# A nanobody against a Tox-PL-2 domain

A surface that mixes carboxylates with nonpolar side chains poses an awkward problem: a binder has to cover the greasy parts without stripping water from charges it cannot pair. The site studied here, on a Tox-PL-2 domain-containing protein from Cyanophyceae, was such a surface, built mostly from loops.

Target sequence: MSDFSDEEIYREIGAIVSEYDILKCDECAKAVLKWLAENRIAGKLLRLKTRFDDEDFILSERMLQKGLGESITENGTHYGVEVRGRVFDNLSAQGMFRTEWVKDFSCPSDEFVVEELENFD

Starting nanobody: QVQLQESGGGLVQPGGSLRLSCAASGFTLSKYSTYWVRQAPEKGLEWVSTIKAGSDDTYYADSVKGRFTVSRDNAKNTLYLQMNSLKPEDAAQYYCAKMPGIGRSLSFSYRGQGTQVTVSS

Folding the sequences together gives this model.
């Protein structure tokens, strides 16, 4: 059982994710999962992927607000880690509810598949 | 052939209004997320608003929230941008854009020639 409060967990994860640039979502998720495992805290790896294989361009409204009109991915895939009801990724230090996290993203068709994964393969 | 044609720009006084139109052909607007972007002289492209495929969810840059409204008329396959309370800093060439299926930037292959908005007393 972890001795961390939810707020302490969110702060530590926020610090971790802040170290990863726009195209480093997988490295970010791995670092978060490692910290969670070391502290015996449960977390869920989420994979968001464009539904159609001919779409590999994803925009994030969080990044658009910062003036960055770049795809957050090179292959139509983005990762986040959900812990204690908040999803964290490399795009902002603040956790988001999963529904808000999914809505942050756009692709050409605006269709995504979101999966909970046991681990990276 | 995907084509986008913007219209409705012009000269307006500060505080005035304009409605921009974007006629699309070669694709169905409601099946793709589409955008308004703008470019002032000697500046890069600035994202203005998004309307998402299917859901009609809309998003706006902080600089235009509350003043601009994006909408879509599916029967006419046309995107609109209602611009109210116009300011000198809104002066720019305005483009509508369809998100590319592949690539790394909103430096788009699918936008029109643009329409000029000028705001002066």
């Amino acid at each position: 059982m972890s001795d961390f409060s939810d707020e302490e967990i969110y702060r530590e994860i926020g610090a971790i994710v802040s170290e990863y640039d726009i195209l480093k979502c997988d490295e970010c998720a791995k670092a978060v999962l490692k910290w969670l495992a070391e502290n015996r805290i449960a977390g869920k790896l989420l994979r968001l992927k464009t539904r159609f294989d001919d779409e590999d361009f994803i925009l994030s409204e969080r990044m658009l607000q910062k003036g960055l009109g770049e795809s957050i991915t090179e292959n139509g895939t983005h990762y986040g880690v959900e812990v204690r009801g908040r999803v964290f990724d490399n795009l902002s230090a603040q956790g988001m509810f999963r529904t808000e996290w999914v809505k942050d993203f756009s692709c050409p068709s605006d269709e995504f598949v979101v999966e909970e994964l046991e681990n990276f393969d | 052939q995907v084509q986008l044609q913007e219209s409705g720009g012009g000269l307006v006084q500060p505080g005035g209004s304009l409605r921009l139109s974007c006629a699309a052909s070669g694709f169905t607007l409601s099946k793709y997320s589409t955008y308004w972007v703008r470019q002032a002289p000697e500046k890069g492209l600035e994202w203005v608003s998004t309307i998402k495929a299917g859901s009609d969810d809309t998003y706006y840059a902080d600089s235009v929230k509350g003043r601009f409204t994006v909408s879509r008329d599916n029967a006419k396959n046309t995107l609109y941008l209602q611009m109210n309370s116009l300011k000198p800093e809104d002066a720019a060439q305005y483009y509508c854009a369809k998100m590319p299926g592949i690539g790394r930037s909103l430096s788009f292959s699918y936008r029109g020639q643009g329409t000029q908005v000028t705001v002066s007393s």

Numbering is sequential along each chain and follows no antibody scheme. Every structure was computed, and every verdict on binding was a prediction from the modelled interface rather than a measurement. Each mutant was made from, and compared with, the incumbent, the best design up to that point.

## R104Q

R104Q, in the binder's CDR3, was predicted to be harmless but brought no gain, so the starting design remained the incumbent. The arginine had shared a main-chain hydrogen bond with target S71, whereas the glutamine only grazed target F57. Elsewhere, binder Y35 and D62 gained packing against target L64 and Q65 respectively, which may have offset the loss.

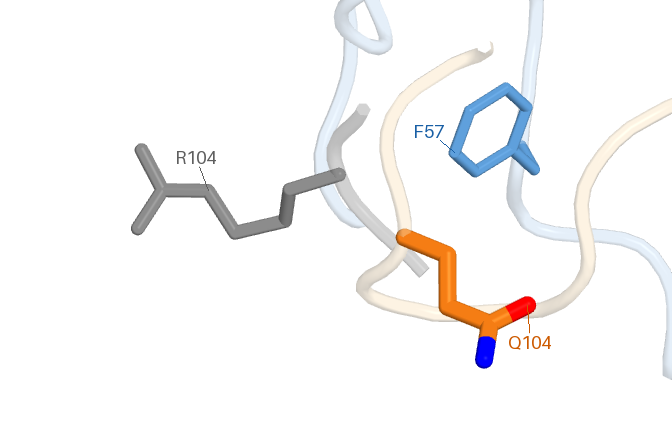
R104Q beside target F57, with the old side chain in gray, the new one in orange and the target in blue. These views use one predicted model apiece and draw its polar contacts as dashes; a bond that most other predictions lack is treated as absent in the text.

## L106F

The CDR3 mutation L106F left the modelled interaction about the same and was not kept. Leucine had lain against target G69 and hydrogen-bonded to it, backbone to backbone. Phenylalanine lost that bond but kept the packing and also reached target L59, suggesting room for a larger hydrophobic group.

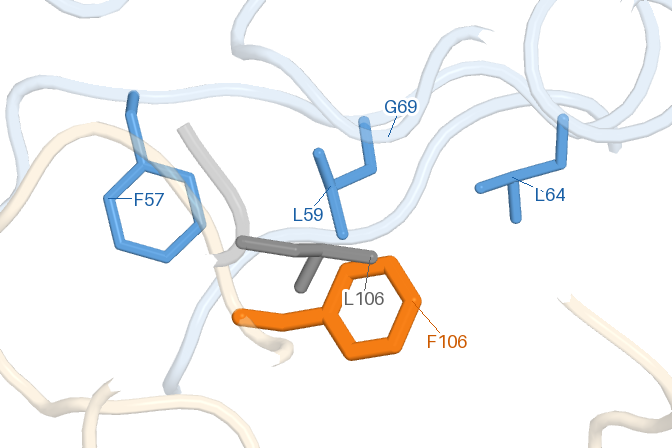
L106F with target F57, L59, L64 and G69.

## I102R

With I102R, also in CDR3, the modelled interaction got stronger, and this mutant became the incumbent. Isoleucine had made no lasting contact, while arginine brushed target D56 and F57. No salt bridge appeared, but a positive charge near the target's acidic D54, E55 and D56 plausibly supplied longer-range attraction.

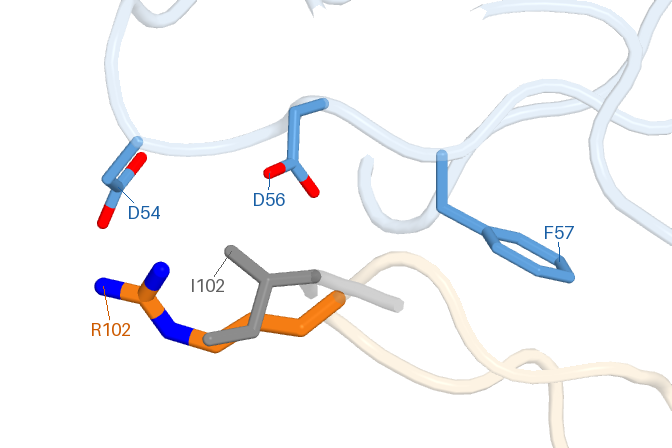
I102R with target D54, D56 and F57.

## R104F

R104F was predicted to be very harmful and was dropped. In the incumbent, this CDR3 arginine only skimmed target F57 and S71. Phenylalanine settled against target F57 and L59, and the backbone of binder A53 gained a hydrogen bond to target D110. These contacts did not explain the decline, nor did lost charge alone, since glutamine had been tolerated earlier.

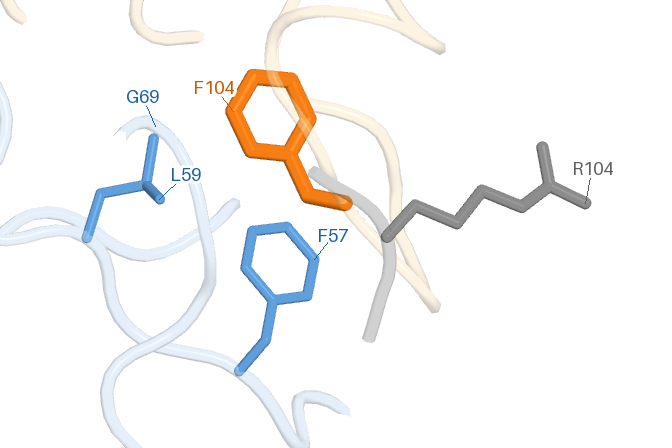
R104F with target F57, L59 and G69.

## G101F+R102I

The CDR3 pair G101F+R102I made the modelled interaction much weaker, and the incumbent stood. Binder G101 had lightly touched target F57 and P108, and binder R102 had done likewise with target D56 and F57. The mutant could not be placed reliably. It undid the helpful charge, and a bulky ring replacing glycine may also have distorted the loop, but the effects could not be separated.

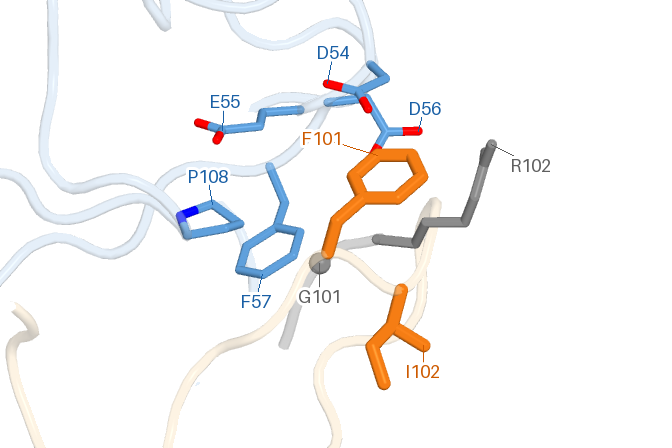
G101F+R102I with target D54, E55, D56, F57 and P108.

## A53D

In CDR2, A53D was predicted to be strongly harmful and was discarded. The alanine had rested against target D110, and the mutant had no dependable bound arrangement. The likely cause was repulsion, with a new carboxylate set directly beside one on the target.

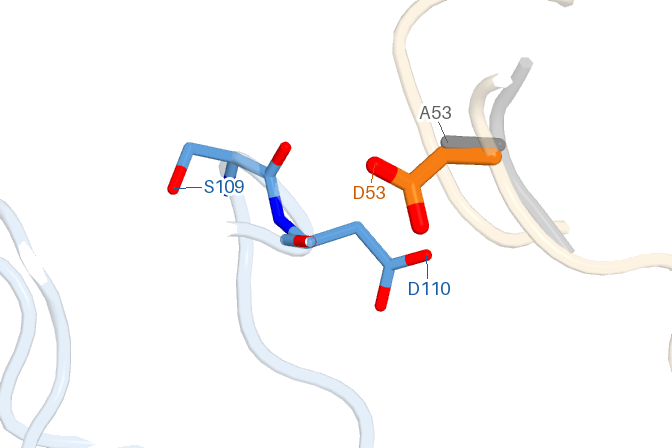
A53D overlaid on the earlier design's pose, with target S109 and D110.

## K52T+L106H

The modelled interaction got far weaker with K52T+L106H, which was not carried forward. In CDR2, K52 had hydrogen-bonded to target S106 and to the backbone of target K103 and F105. In CDR3, L106 had covered target G69. No trustworthy pose emerged for the mutant. Threonine probably lacked the reach for lysine's bonds, and histidine put a polar ring at a packing position, so either could have been responsible.

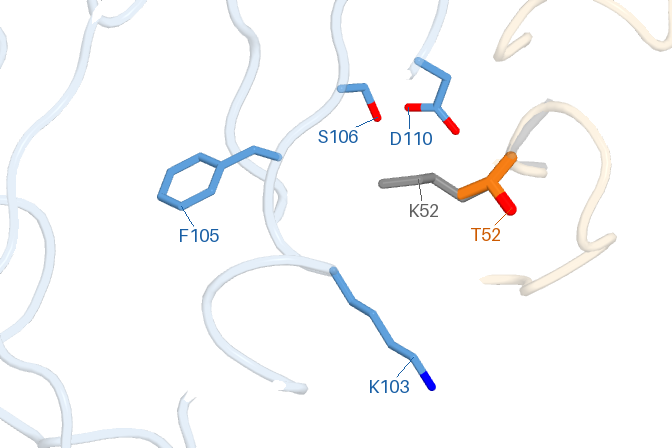
K52T overlaid on the earlier design's pose, with target K103, F105, S106 and D110.

## R102K+S109L

R102K+S109L, both in CDR3, was predicted to be very helpful and became the incumbent. Where arginine had merely brushed target D56, lysine packed against it and formed a salt bridge. Binder S109 had lacked a steady partner, while leucine met the ring of target F57. Binder M99 also reached target I58, and binder R104 regained its main-chain bond with target S71. Both charge pairing and nonpolar burial plausibly contributed, though neither mutation was tested alone.

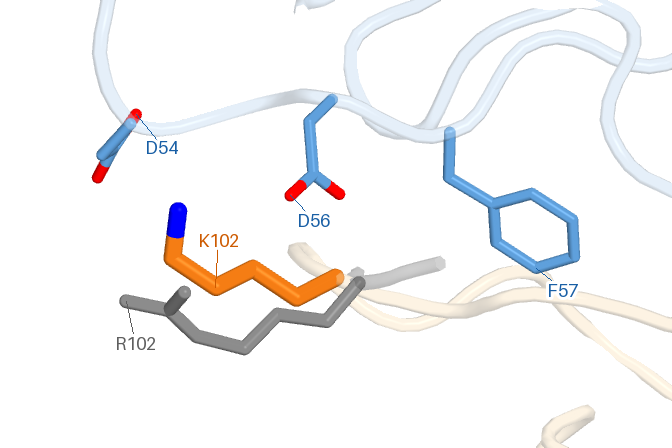
R102K with target D54, D56 and F57.

## K102E+S105R

With K102E+S105R in CDR3, the modelled interaction got weaker, leaving the incumbent in place. Glutamate gave up the salt bridge to target D56 and barely reached target F57. Binder S105 had sat against target E70, while arginine only skimmed target G69 and E70. Binder D57 gained contact with target K103, but binder M99 lost target I58, and binder P100 and L109 lost their packing on target F57. Charge reversal beside an acidic loop was a reasonable suspect, although S105R may have shared the blame.

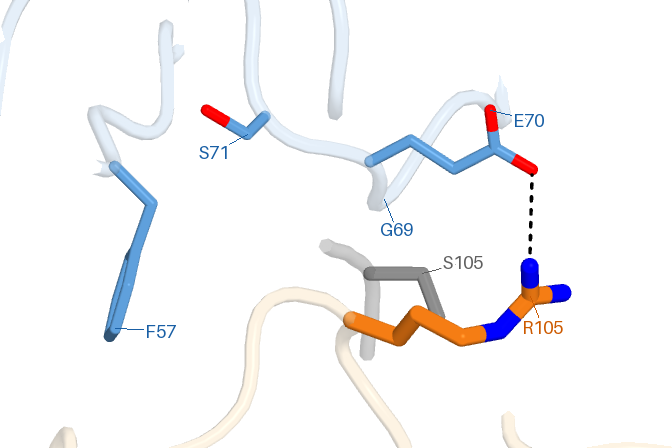
S105R with target F57, G69, E70 and S71.

## S33H+M99L

S33H+M99L was predicted to be severely harmful and was set aside. In CDR1, S33 had hydrogen-bonded to target D110. In CDR3, M99 had nestled between target F57, I58 and L59 and target S106, C107 and P108. The mutant's placement was too uncertain to read. Histidine may have crowded a site suited to serine, or branched leucine may have fitted poorly where flexible methionine had lain.

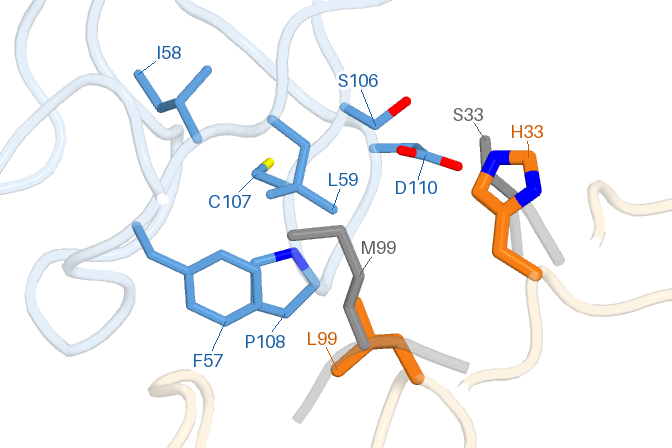
S33H+M99L with target F57, I58, L59, S106, C107, P108 and D110.

## P100V

P100V made the modelled interaction stronger and was carried into the new incumbent. The CDR3 proline had packed against target F57, whereas valine made only glancing contact with target F57 and P108. Binder F108 now leaned on target F57, although binder K102 lost its salt bridge with target D56. Valine's own contacts did not account for the gain; removing proline's ring may have let the loop settle differently.

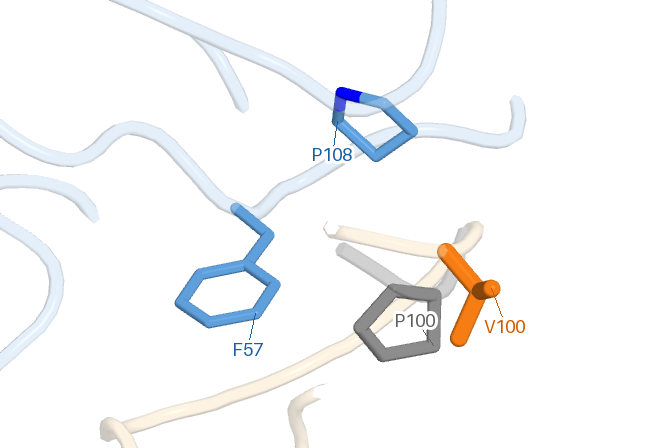
P100V with target F57 and P108.

## K102I+S105R

The CDR3 combination K102I+S105R was predicted to be harmful and was not adopted. Lysine's packing against target D56 gave way to a faint touch of isoleucine on target D54. Serine had loosely bordered target F57, G69, E70 and S71, while arginine found no stable partner. Binder Y35 gained a hydrogen bond to target S106, but binder M99 and F108 lost target I58 and F57 respectively. The result fitted a preference for positive charge at position 102, again with S105R as a confounder.

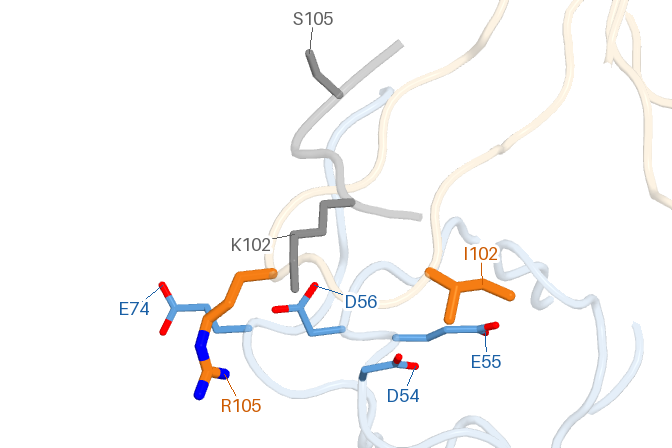
K102I+S105R with target D54, E55, D56 and E74, the old binder superposed on the new pose.

## M99A+G101R

M99A+G101R, in CDR3, left the modelled interaction much weaker and was rejected. Of methionine's broad footprint, alanine retained only target P108. Arginine kept glycine's main-chain bond to target D56, lay against target D54 and E55, and formed a salt bridge with the former. Binder K102 regained its bridge to target D56 and binder Y35 bonded to target S106, while binder F108 left target F57. The added polar contacts apparently could not make up for the lost packing.

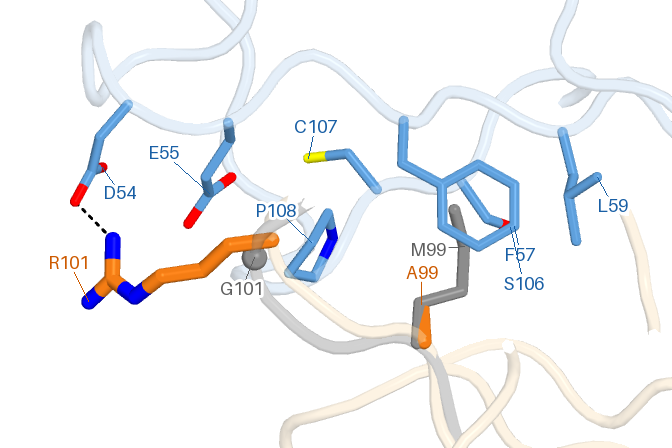
M99A+G101R with target D54, E55, F57, L59, S106, C107 and P108.

## M99R

On its own, M99R was predicted to be very harmful, so methionine stayed. This CDR3 residue had spanned the target loops bearing F57 and P108, and with arginine no reliable complex was obtained. Burying a charge among largely nonpolar neighbours was probably too costly.

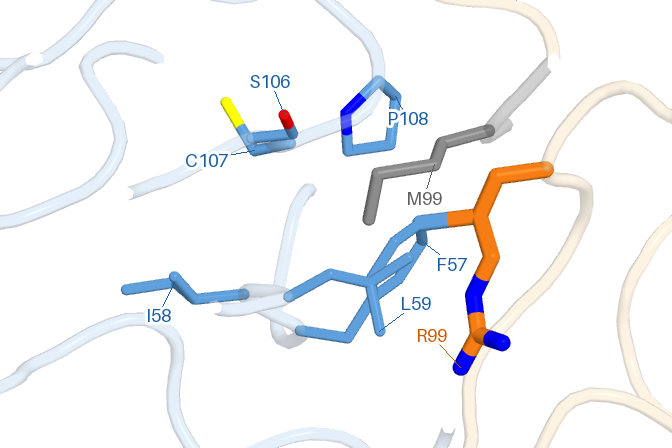
M99R with target F57, I58, L59, S106, C107 and P108.

## L106N

After L106N in CDR3, the modelled interaction got far weaker, and the incumbent was retained. Leucine's packing and main-chain bond with target G69 disappeared, and asparagine made no lasting contact. Binder K102 traded packing on target D56 for a salt bridge with target D54, while binder Y35 and M99 lost target L59 and I58 respectively. Since phenylalanine had been tolerated, a hydrophobic side chain here seemed to help seat the loop.

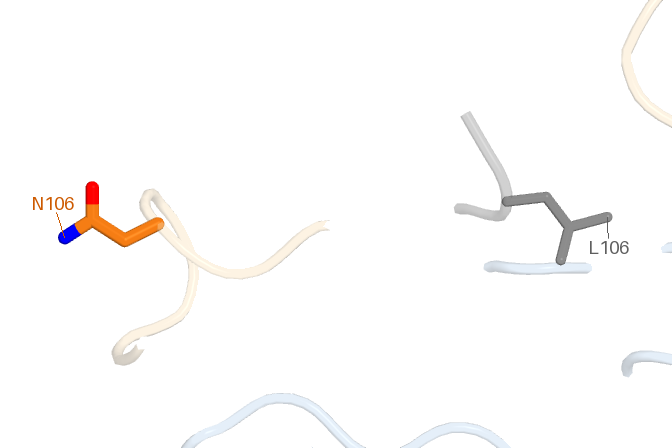
L106N, with the old binder superposed on the new pose.

## The resulting design

The best design overall differed from the start by P100V+I102K+S109L. Its modelled interaction was far stronger, and its interface was predicted with confidence.

Final sequence: QVQLQESGGGLVQPGGSLRLSCAASGFTLSKYSTYWVRQAPEKGLEWVSTIKAGSDDTYYADSVKGRFTVSRDNAKNTLYLQMNSLKPEDAAQYYCAKMVGKGRSLSFLYRGQGTQVTVSS

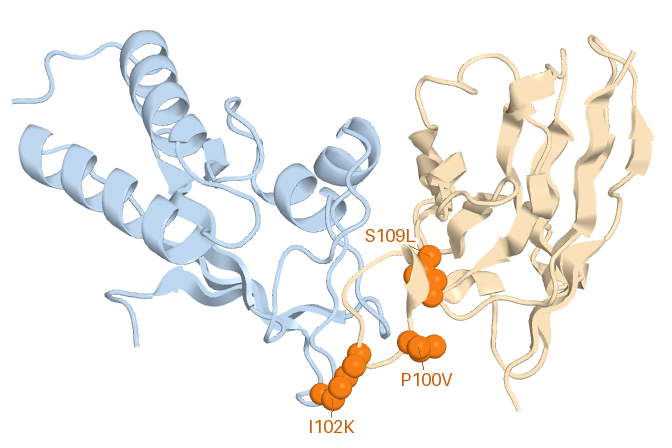
The whole final complex, with the target in pale blue, the binder in pale orange and side chains that differ from the start as orange spheres.

## What the predictions favored

The predictions favored a hydrophobic centre over target F57, I58, L59 and P108. Binder M99 filled it, with Y35, F108 and L109 alongside, and valine served better than proline at binder position 100. Every mutant lacking M99 was predicted to bind much more weakly, though only arginine was tested alone. Binder position 106, against target G69, accepted leucine or phenylalanine but not polar asparagine.

Around that centre, the models preferred lysine or arginine at binder position 102, near target D56, even without a persistent salt bridge. Binder S33 and K52 supplied hydrogen bonds to the target stretch from K103 to D110, and both looked worth keeping, although each was changed only in a double mutant.

The predictions argued against an acid at binder position 53, beside target D110, and against phenylalanine at binder position 104. They also counselled against trading central packing for salt bridges: on this surface, added contacts did not reliably mean a stronger modelled interaction.